Client: What chemical problem does this site on the IDEAL domain-containing protein from Exiguobacterium pose?

Consultant: It mixes greasy methionine, leucine and isoleucine side chains with charges of both signs. A binder has to cover the nonpolar surface while giving nearby polar groups suitable partners.

Client: The target sequence is: MTERKQRFLRRILTYYTLKRRESKWIIDYWLRNDSKLEQVHFVQNAMFAPKAMIITTYGFDADPFLFKKGEVKTTDPEKAYHDIRLTDEPLYIELNFQGMMMDDEYLSLLEENPFRPEVAVEPKLADAAMNFIAATVNRQEEERLVRLIDEALDARDKHRFQSLSDELRIIRSQL

The starting binder, with two helices facing it, is: SKEKFEKQIQALRNIFFDKARDAYYEAERKGDFNEETYEELRELKKDLAEGLEKLIEMLEEEEEEEQ

A model of the two together, with the target as the first chain:
């Protein structure tokens, strides 16, 4: 786990530029201190956590840097660096970089944020989002089933062909 | 308000990122992580990112109309 965090952070430093140069000191420190990095949790909406940090790269429109400990916040990475070195507590980090939703390594590290409140989107927007997601998932499953059916035909596997065809029929009937 | 608008954007991003993360973990749990499943996951993520951008545009248009 810590090796995956290290690999990811090295790649971020290689291909992205941090909006605050001093934030590199923090990342370099984690790369040298496995026990500290083990306590770093990658999440969305980190500011809801009791100890949290935002680090942003160029190309992403968000706060360049923010560190929170309890009710106290700072935009000074040097103050955050000193706290991290002196304490041994879970830290929740929101790392913002271009293309993050496409980044498999990041997604593999991303955890559910246990401190995130449930925020209701307006009903019209929620419906649009849910309908789009459902349609996208069903389309992908349909494409997968069509591919598997072709493979079953090539293999002359009649049982598999009929089972997959039944599943395809179900998916298509749901829309 | 600006604060309500920004919270709606954040909530929308959460929905889409949660789905992308869950899709990755589901693929990993199945143990079928090969080139074909990687390509399927990549296409799903691309479609989700595009859908998120369109919905954000929709929300931005609504905010402008309220001005």
């Amino acid at each position: 786990m810590t090796e995956r965090k290290q690999r990811f952070l090295r790649r971020i430093l290689t291909y992205y530029t941090l909006k605050r140069r001093e934030s590199k000191w923090i990342i370099d420190y984690w790369l040298r201190n496995d026990s500290k990095l083990e306590q770093v949790h990658f999440v969305q909406n980190a500011m809801f956590a009791p100890k949290a940090m935002i680090i942003t790269t160029y190309g992403f429109d968000a706060d360049p840097f923010l560190f929170k400990k309890g009710e106290v916040k700072t935009t000074d990475p040097e103050k955050a660096y000193h706290d991290i070195r002196l304490t041994d507590e879970p830290l929740y980090i929101e790392l913002n970089f271009q293309g993050m939703m496409m980044d498999d390594e990041y997604l593999s590290l991303l955890e559910e944020n246990p401190f995130r409140p449930e925020v209701a989107v307006e009903p019209k927007l929620a419906d649009a989002a849910m309908n789009f997601i459902a349609a996208t998932v069903n389309r992908q499953e349909e494409e997968r089933l069509v591919r598997l059916i072709d493979e079953a035909l090539d293999a002359r596997d009649k049982h598999r062909f009929q089972s997959l065809s039944d599943e395809l029929r179900i998916i298509r009937s749901q829309l | 308000s600006k604060e309500k608008f920004e919270k709606q954007i954040q909530a929308l991003r959460n929905i889409f990122f949660d789905k992308a993360r869950d899709a990755y973990y589901e693929a990993e749990r199945k143990g079928d992580f090969n080139e074909e499943t990687y390509e399927e996951l990549r296409e799903l993520k691309k479609d989700l990112a595009e859908g998120l951008e369109k919905l954000i545009e929709m929300l931005e248009e609504e905010e402008e109309e309220e001005q």

Consultant: Every structure and binding effect discussed here is inferred by computation, not observed. Each mutant is compared with the parent sequence, meaning the best design so far.

Client: What does E40K+R42M do in the binder's second helix?

Consultant: Predicted binding is reduced. Binder Glu40 forms a salt bridge with target Arg147 and a backbone hydrogen bond to Gln140. Lysine gives up both, pairing with target Glu141 but bringing positive charge near Arg144. Position 42 only grazes target Met102 either way, so the charge reversal is the likelier cause.

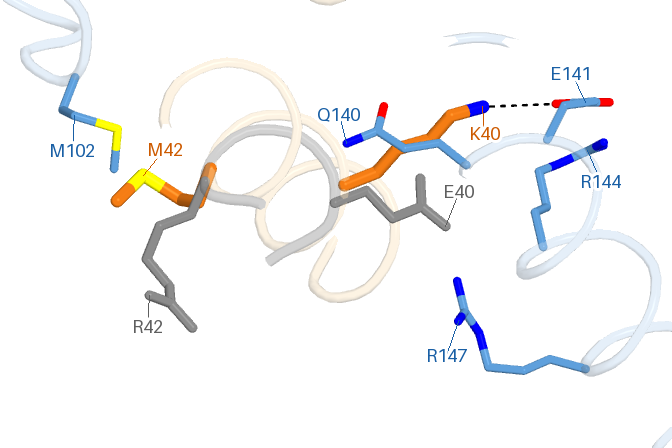
E40K+R42M near target Met102, Glu141, Arg144 and Arg147, with old side chains gray, new ones orange and target residues blue. Dashes in these pictures mark polar contacts in a single prediction; some don't hold up in repeat predictions, and the text doesn't count them.

Client: And Q10F+F17Y+K45M+L48I, across both helices?

Consultant: Predicted affinity decreases. Binder Phe10 reaches more target surface, including Phe48 and Pro117, and Ile48 settles against target Ile133 and Thr136. However, Tyr17 loses target Met100, Met45 cannot pair with target Asp104, and the binder's unchanged Phe16 leaves Ala129, Phe132 and Ile133. The new packing may not repay those losses, though no single replacement can be blamed.

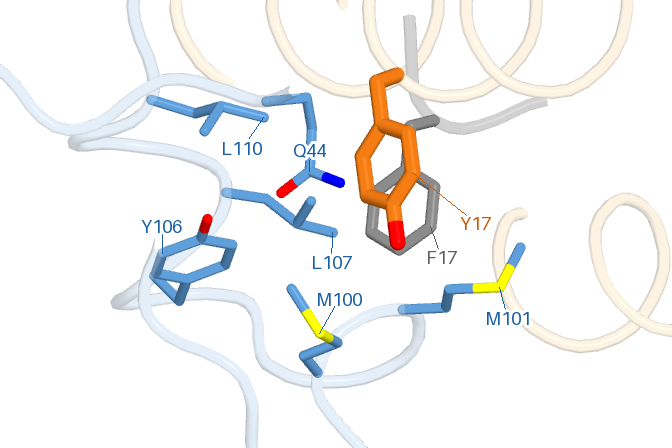
F17Y with target Gln44, Met100, Met101, Leu107 and Leu110.

Client: What about L44Q in the second helix?

Consultant: The calculation disfavors it. Both leucine and glutamine lie against target Gln140, and binder Leu48 even gains contact with Thr136. The contacts don't explain the loss; perhaps partly burying a polar amide costs more than burying leucine.

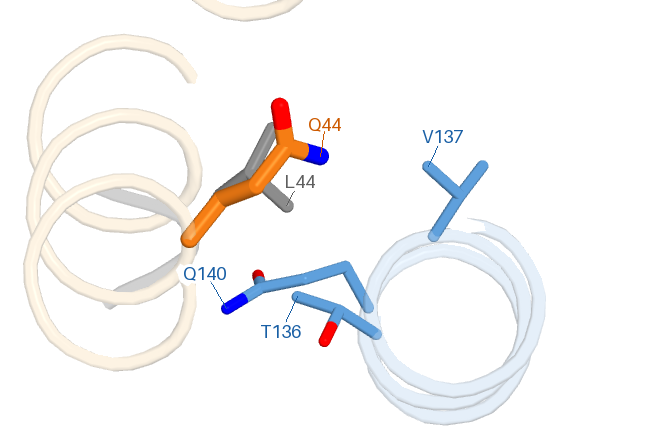
L44Q beside target Thr136, Val137 and Gln140.

Client: How does its neighbor fare with K45Q?

Consultant: Predicted binding is improved, and this mutant becomes the parent sequence. Binder Lys45 has a salt bridge with target Asp104 and a hydrogen bond to the Met102 backbone. Glutamine hydrogen-bonds to Asp104 instead and still rests on Met102. A neutral amide may be easier to shield from water beside that methionine.

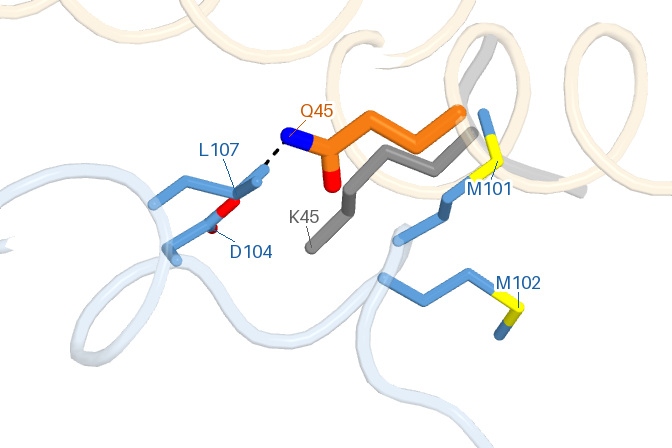
K45Q with target Met101, Met102, Asp104 and Leu107.

Client: What happens with Q8H, early in the first helix?

Consultant: There is a large predicted loss, with no reliable binding arrangement. In the starting design, binder Gln8 hydrogen-bonds to the backbone of target Ala120 and Glu122. A rigid histidine ring probably cannot reproduce the reach and geometry of that flexible amide.

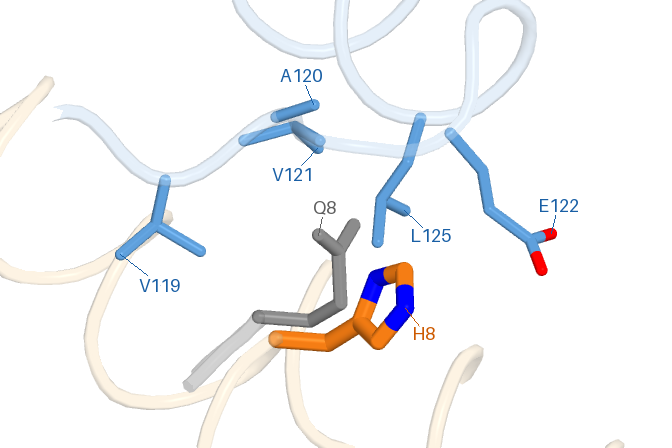
Q8H near target Ala120, Val121, Glu122 and Leu125.

Client: And D18P, further along that helix?

Consultant: Predicted affinity falls sharply, and the binder cannot be placed with confidence. Binder Asp18 forms a salt bridge with target Arg116. Proline removes the charge and also lacks the backbone NH a helix needs, so distortion could matter as much as the missing bridge.

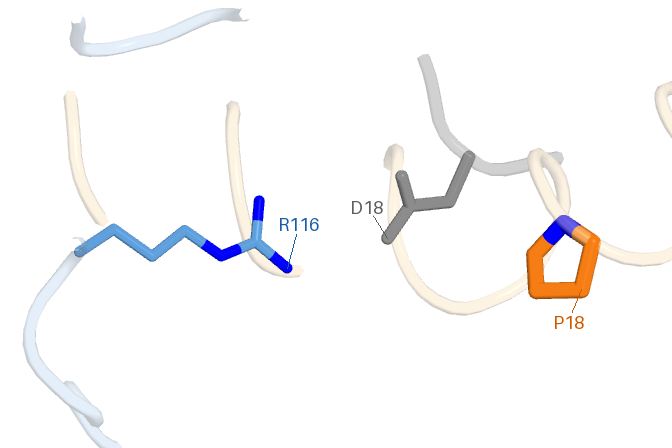
D18P near target Arg116, with the mutant overlaid on the earlier design's pose.

Client: What comes of E36F+L44F+G51I+L55K, in the connecting loop and second helix?

Consultant: It is strongly disfavored by the calculation, which finds no dependable complex. In the parent sequence, Glu36 pairs with target Arg147, Leu55 rests on Ala129, and Leu44 and Gly51 only brush the target. Losing an acid, adding bulk and putting charge by nonpolar surface are all plausible, inseparable causes.

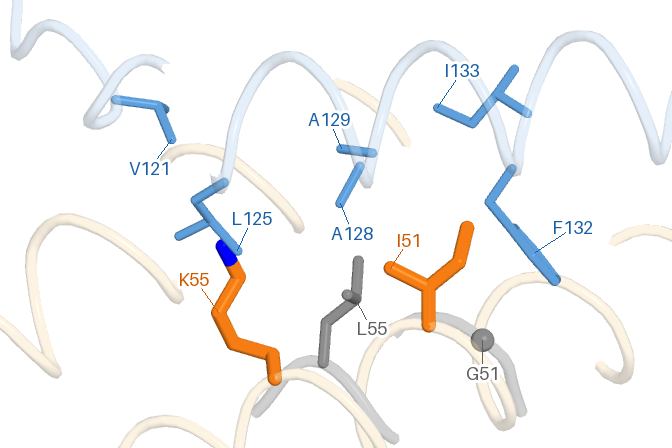
L55K and G51I near target Ala129, Phe132 and Ile133, with the mutant overlaid on the earlier design's pose.

Client: How about F16K+K19V+R42H+K46N?

Consultant: Predicted affinity is much lower, and the binder's position becomes uncertain. Binder Phe16 normally covers target Ala129, Phe132 and Ile133, Lys19 touches Ile133, and Lys46 and, faintly, Arg42 meet Met102. Putting a charge on Phe16's greasy patch is the leading suspect, although it isn't tested alone.

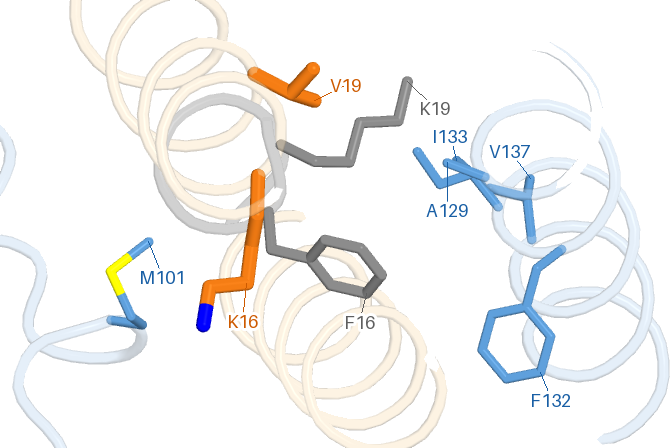
F16K and K19V with target Met101, Ala129, Phe132 and Ile133.

Client: What does F17L+E40D give?

Consultant: A predicted gain, so both replacements enter the parent sequence. Binder Leu17 keeps phenylalanine's contacts with target Gln44, Met100 and Met101, exchanging Leu107 for Leu110. Asp40 retains the Arg147 salt bridge. Elsewhere, binder Arg42 engages target Asp104 and the Met102 backbone, and Ile15 reaches Met130. The smaller side chains may seat the helices better, but the credit is shared.

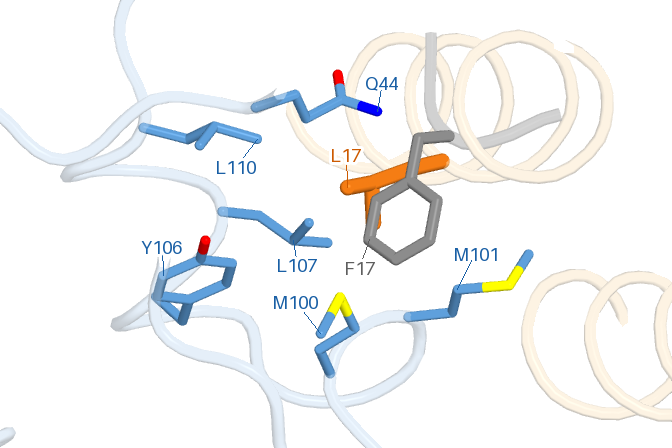
F17L among target Gln44, Met100, Met101, Leu107 and Leu110.

Client: And Y25F in the first helix?

Consultant: Predicted binding is essentially unchanged, so tyrosine stays. Binder Tyr25 hydrogen-bonds to the backbone of target Ser108, whereas phenylalanine simply leans on that residue. The hydroxyl seems to offer little net advantage.

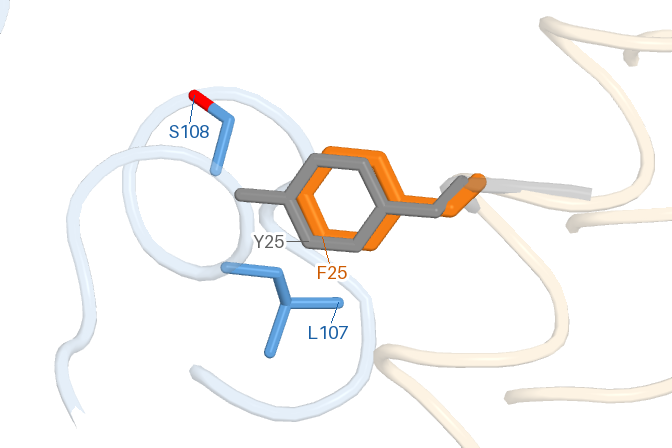
Y25F beside target Leu107 and Ser108.

Client: What about L55H in the second?

Consultant: Predicted affinity stays about level, and the parent sequence stands. Histidine trades leucine's contact with target Ala129 for Ala128 and Phe132. Binder Leu48 gains target Ile133, while Leu59 loses Leu125 and Gln45 loses Met101. These shifts apparently cancel.

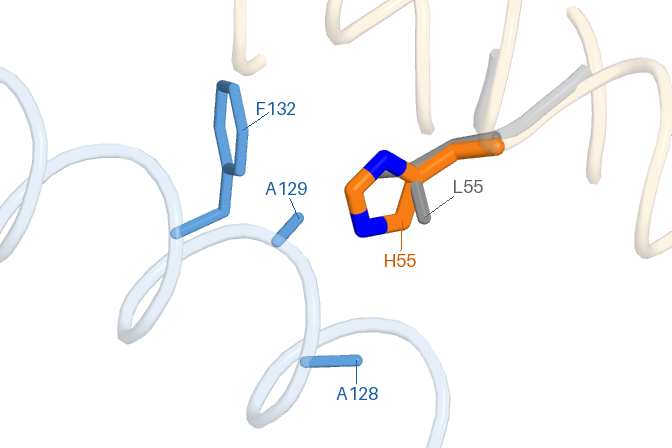
L55H with target Ala128, Ala129 and Phe132.

Client: Suppose it comes within N14T+K30R+L41H+L55H?

Consultant: Predicted affinity increases, and all four are carried forward. Binder Thr14 preserves the hydrogen bond to target Asn45 and lies against Arg116. Unlike Lys30, Arg30 holds a steady contact, pairing with target Glu141 despite the nearby positive Arg144. His41 hydrogen-bonds to target Asp104, which leucine only skims, and His55 meets Phe132. Since L55H alone makes little difference, the gain probably involves the other replacements.

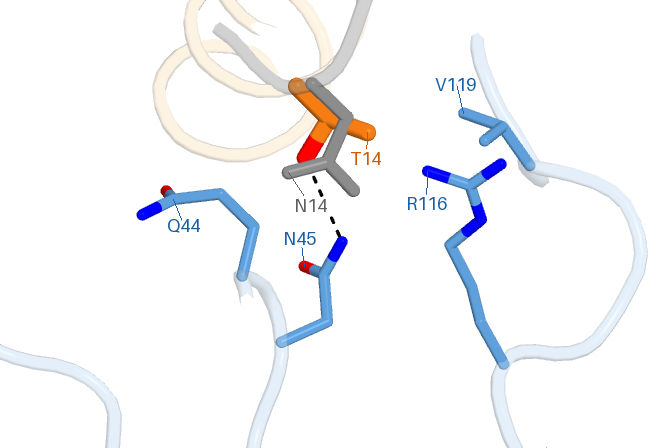
N14T near target Gln44, Asn45, Arg116 and Val119.

Client: How does L17M+R30L+F33K+Q45A compare?

Consultant: Predicted binding is greatly reduced. Binder Met17 keeps leucine's partners and adds target Tyr106, while loop position 33 has little contact before or after. But Leu30 abandons the Glu141 salt bridge, Ala45 cannot hydrogen-bond to Asp104, and binder Asp32 loses target Arg144. The missing polar links are a reasonable explanation, though none is isolated.

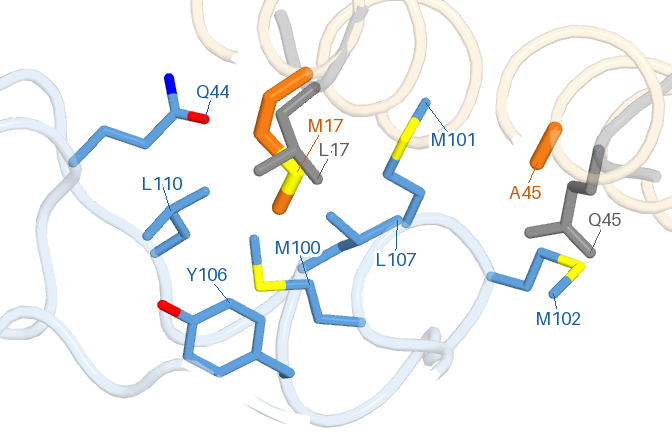
L17M and Q45A with target Met100, Met101, Met102 and Tyr106.

Client: What is the effect of R21P?

Consultant: The predicted loss is large, leaving no trustworthy docked structure. Binder Arg21 lies against target Leu110 from within the first helix. Proline removes that long side chain and probably disturbs the helix, as suspected at position 18.

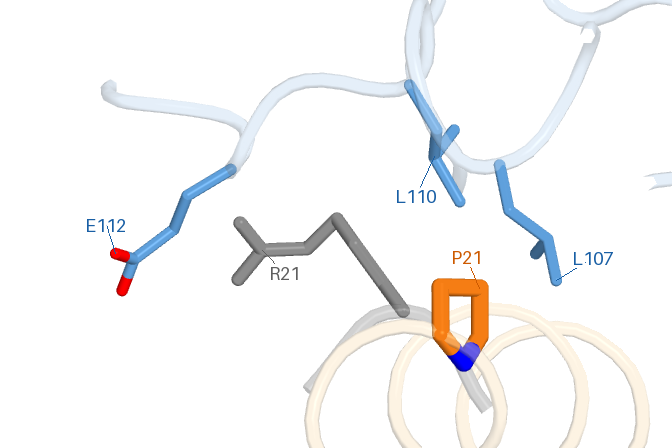
R21P near target Leu107, Leu110 and Glu112, with the mutant overlaid on the earlier design's pose.

Client: And K19A, in the same helix?

Consultant: The calculation favors it, making it the new parent sequence. Alanine keeps lysine's contact with target Ile133, while binder Leu44 gains Thr136 and Leu59 gains Leu125. A small, helix-friendly, uncharged residue may let the binder settle closer to this nonpolar surface.

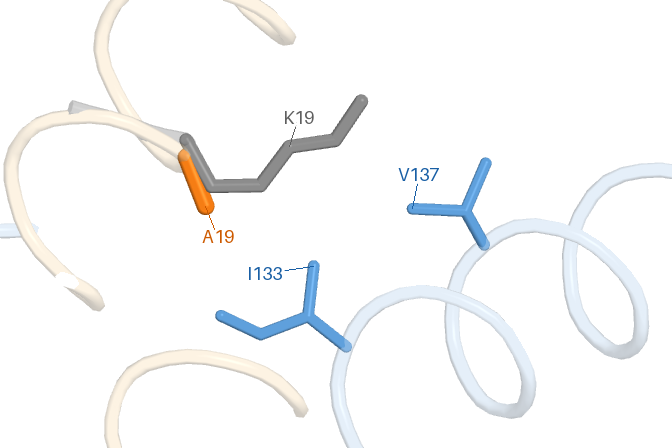
K19A beside target Ile133 and Val137.

Client: What about Q10K+A19V?

Consultant: Predicted affinity is lower, so neither is kept. Binder Lys10 makes a salt bridge with target Glu94, which glutamine hardly reaches, and Val19 still touches Ile133. Yet binder Gln8 loses its packing on Leu125, and Ile15 leaves Ala126 and Ala129. Branched valine might push the helix away, though Lys10 could also shift it.

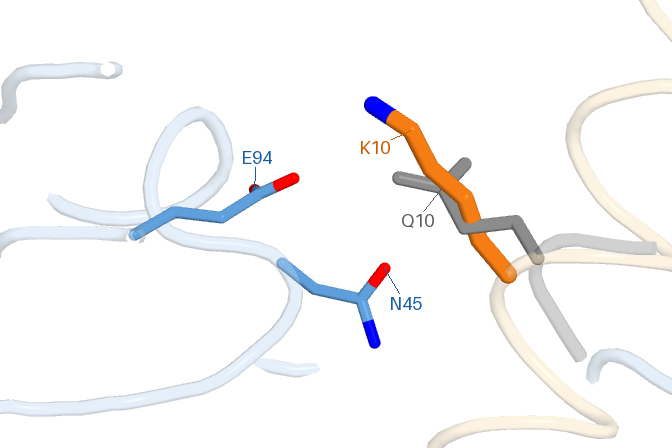
Q10K near target Asn45 and Glu94.

Client: Which design is best overall?

Consultant: The one carrying N14T+F17L+K19A+K30R+E40D+L41H+K45Q+L55H. Its predicted binding is far better than the starting design's, with a confidently modelled interface.

Its sequence is: SKEKFEKQIQALRTIFLDAARDAYYEAERRGDFNEETYEDHRELQKDLAEGLEKHIEMLEEEEEEEQ

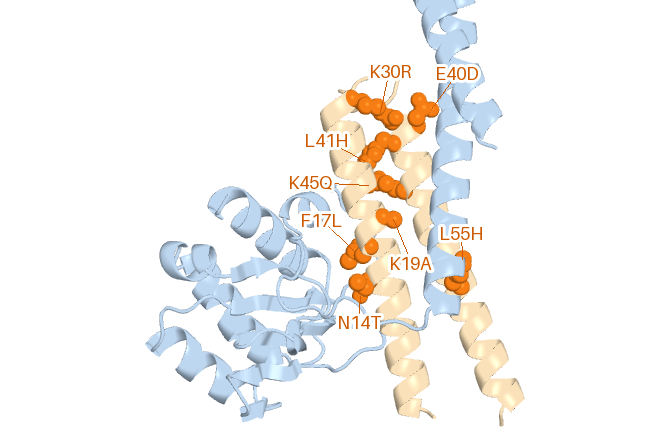
The final complex, with the target pale blue, the binder pale orange and side chains that differ from the start as orange spheres.

Client: So what does this target want from a binder?

Consultant: The predictions favor a nonpolar center: binder Phe16 against target Met101, Ala129, Phe132 and Ile133, Leu17 by Met100 and Met101, a small Ala19 at Ile133, and Leu44 along Thr136, Val137 and Gln140.

Around it, they favor matched polar groups: binder Gln8 by target Glu122, Thr14 at Asn45, Asp18 at Arg116, Arg30 at Glu141, an acid at position 40 for Arg147, and His41 and neutral Gln45 at Asp104. Support is firmest for binder Gln8, Ala19, Leu44 and Gln45, each tested by a single replacement. Position 25 tolerates tyrosine or phenylalanine, and position 55 leucine or histidine.

The predictions disfavor proline within the first helix, histidine at 8 and glutamine at 44. Less certainly, they argue against lysine at 16 or 40, and against adding contacts that cost the first helix its nonpolar packing.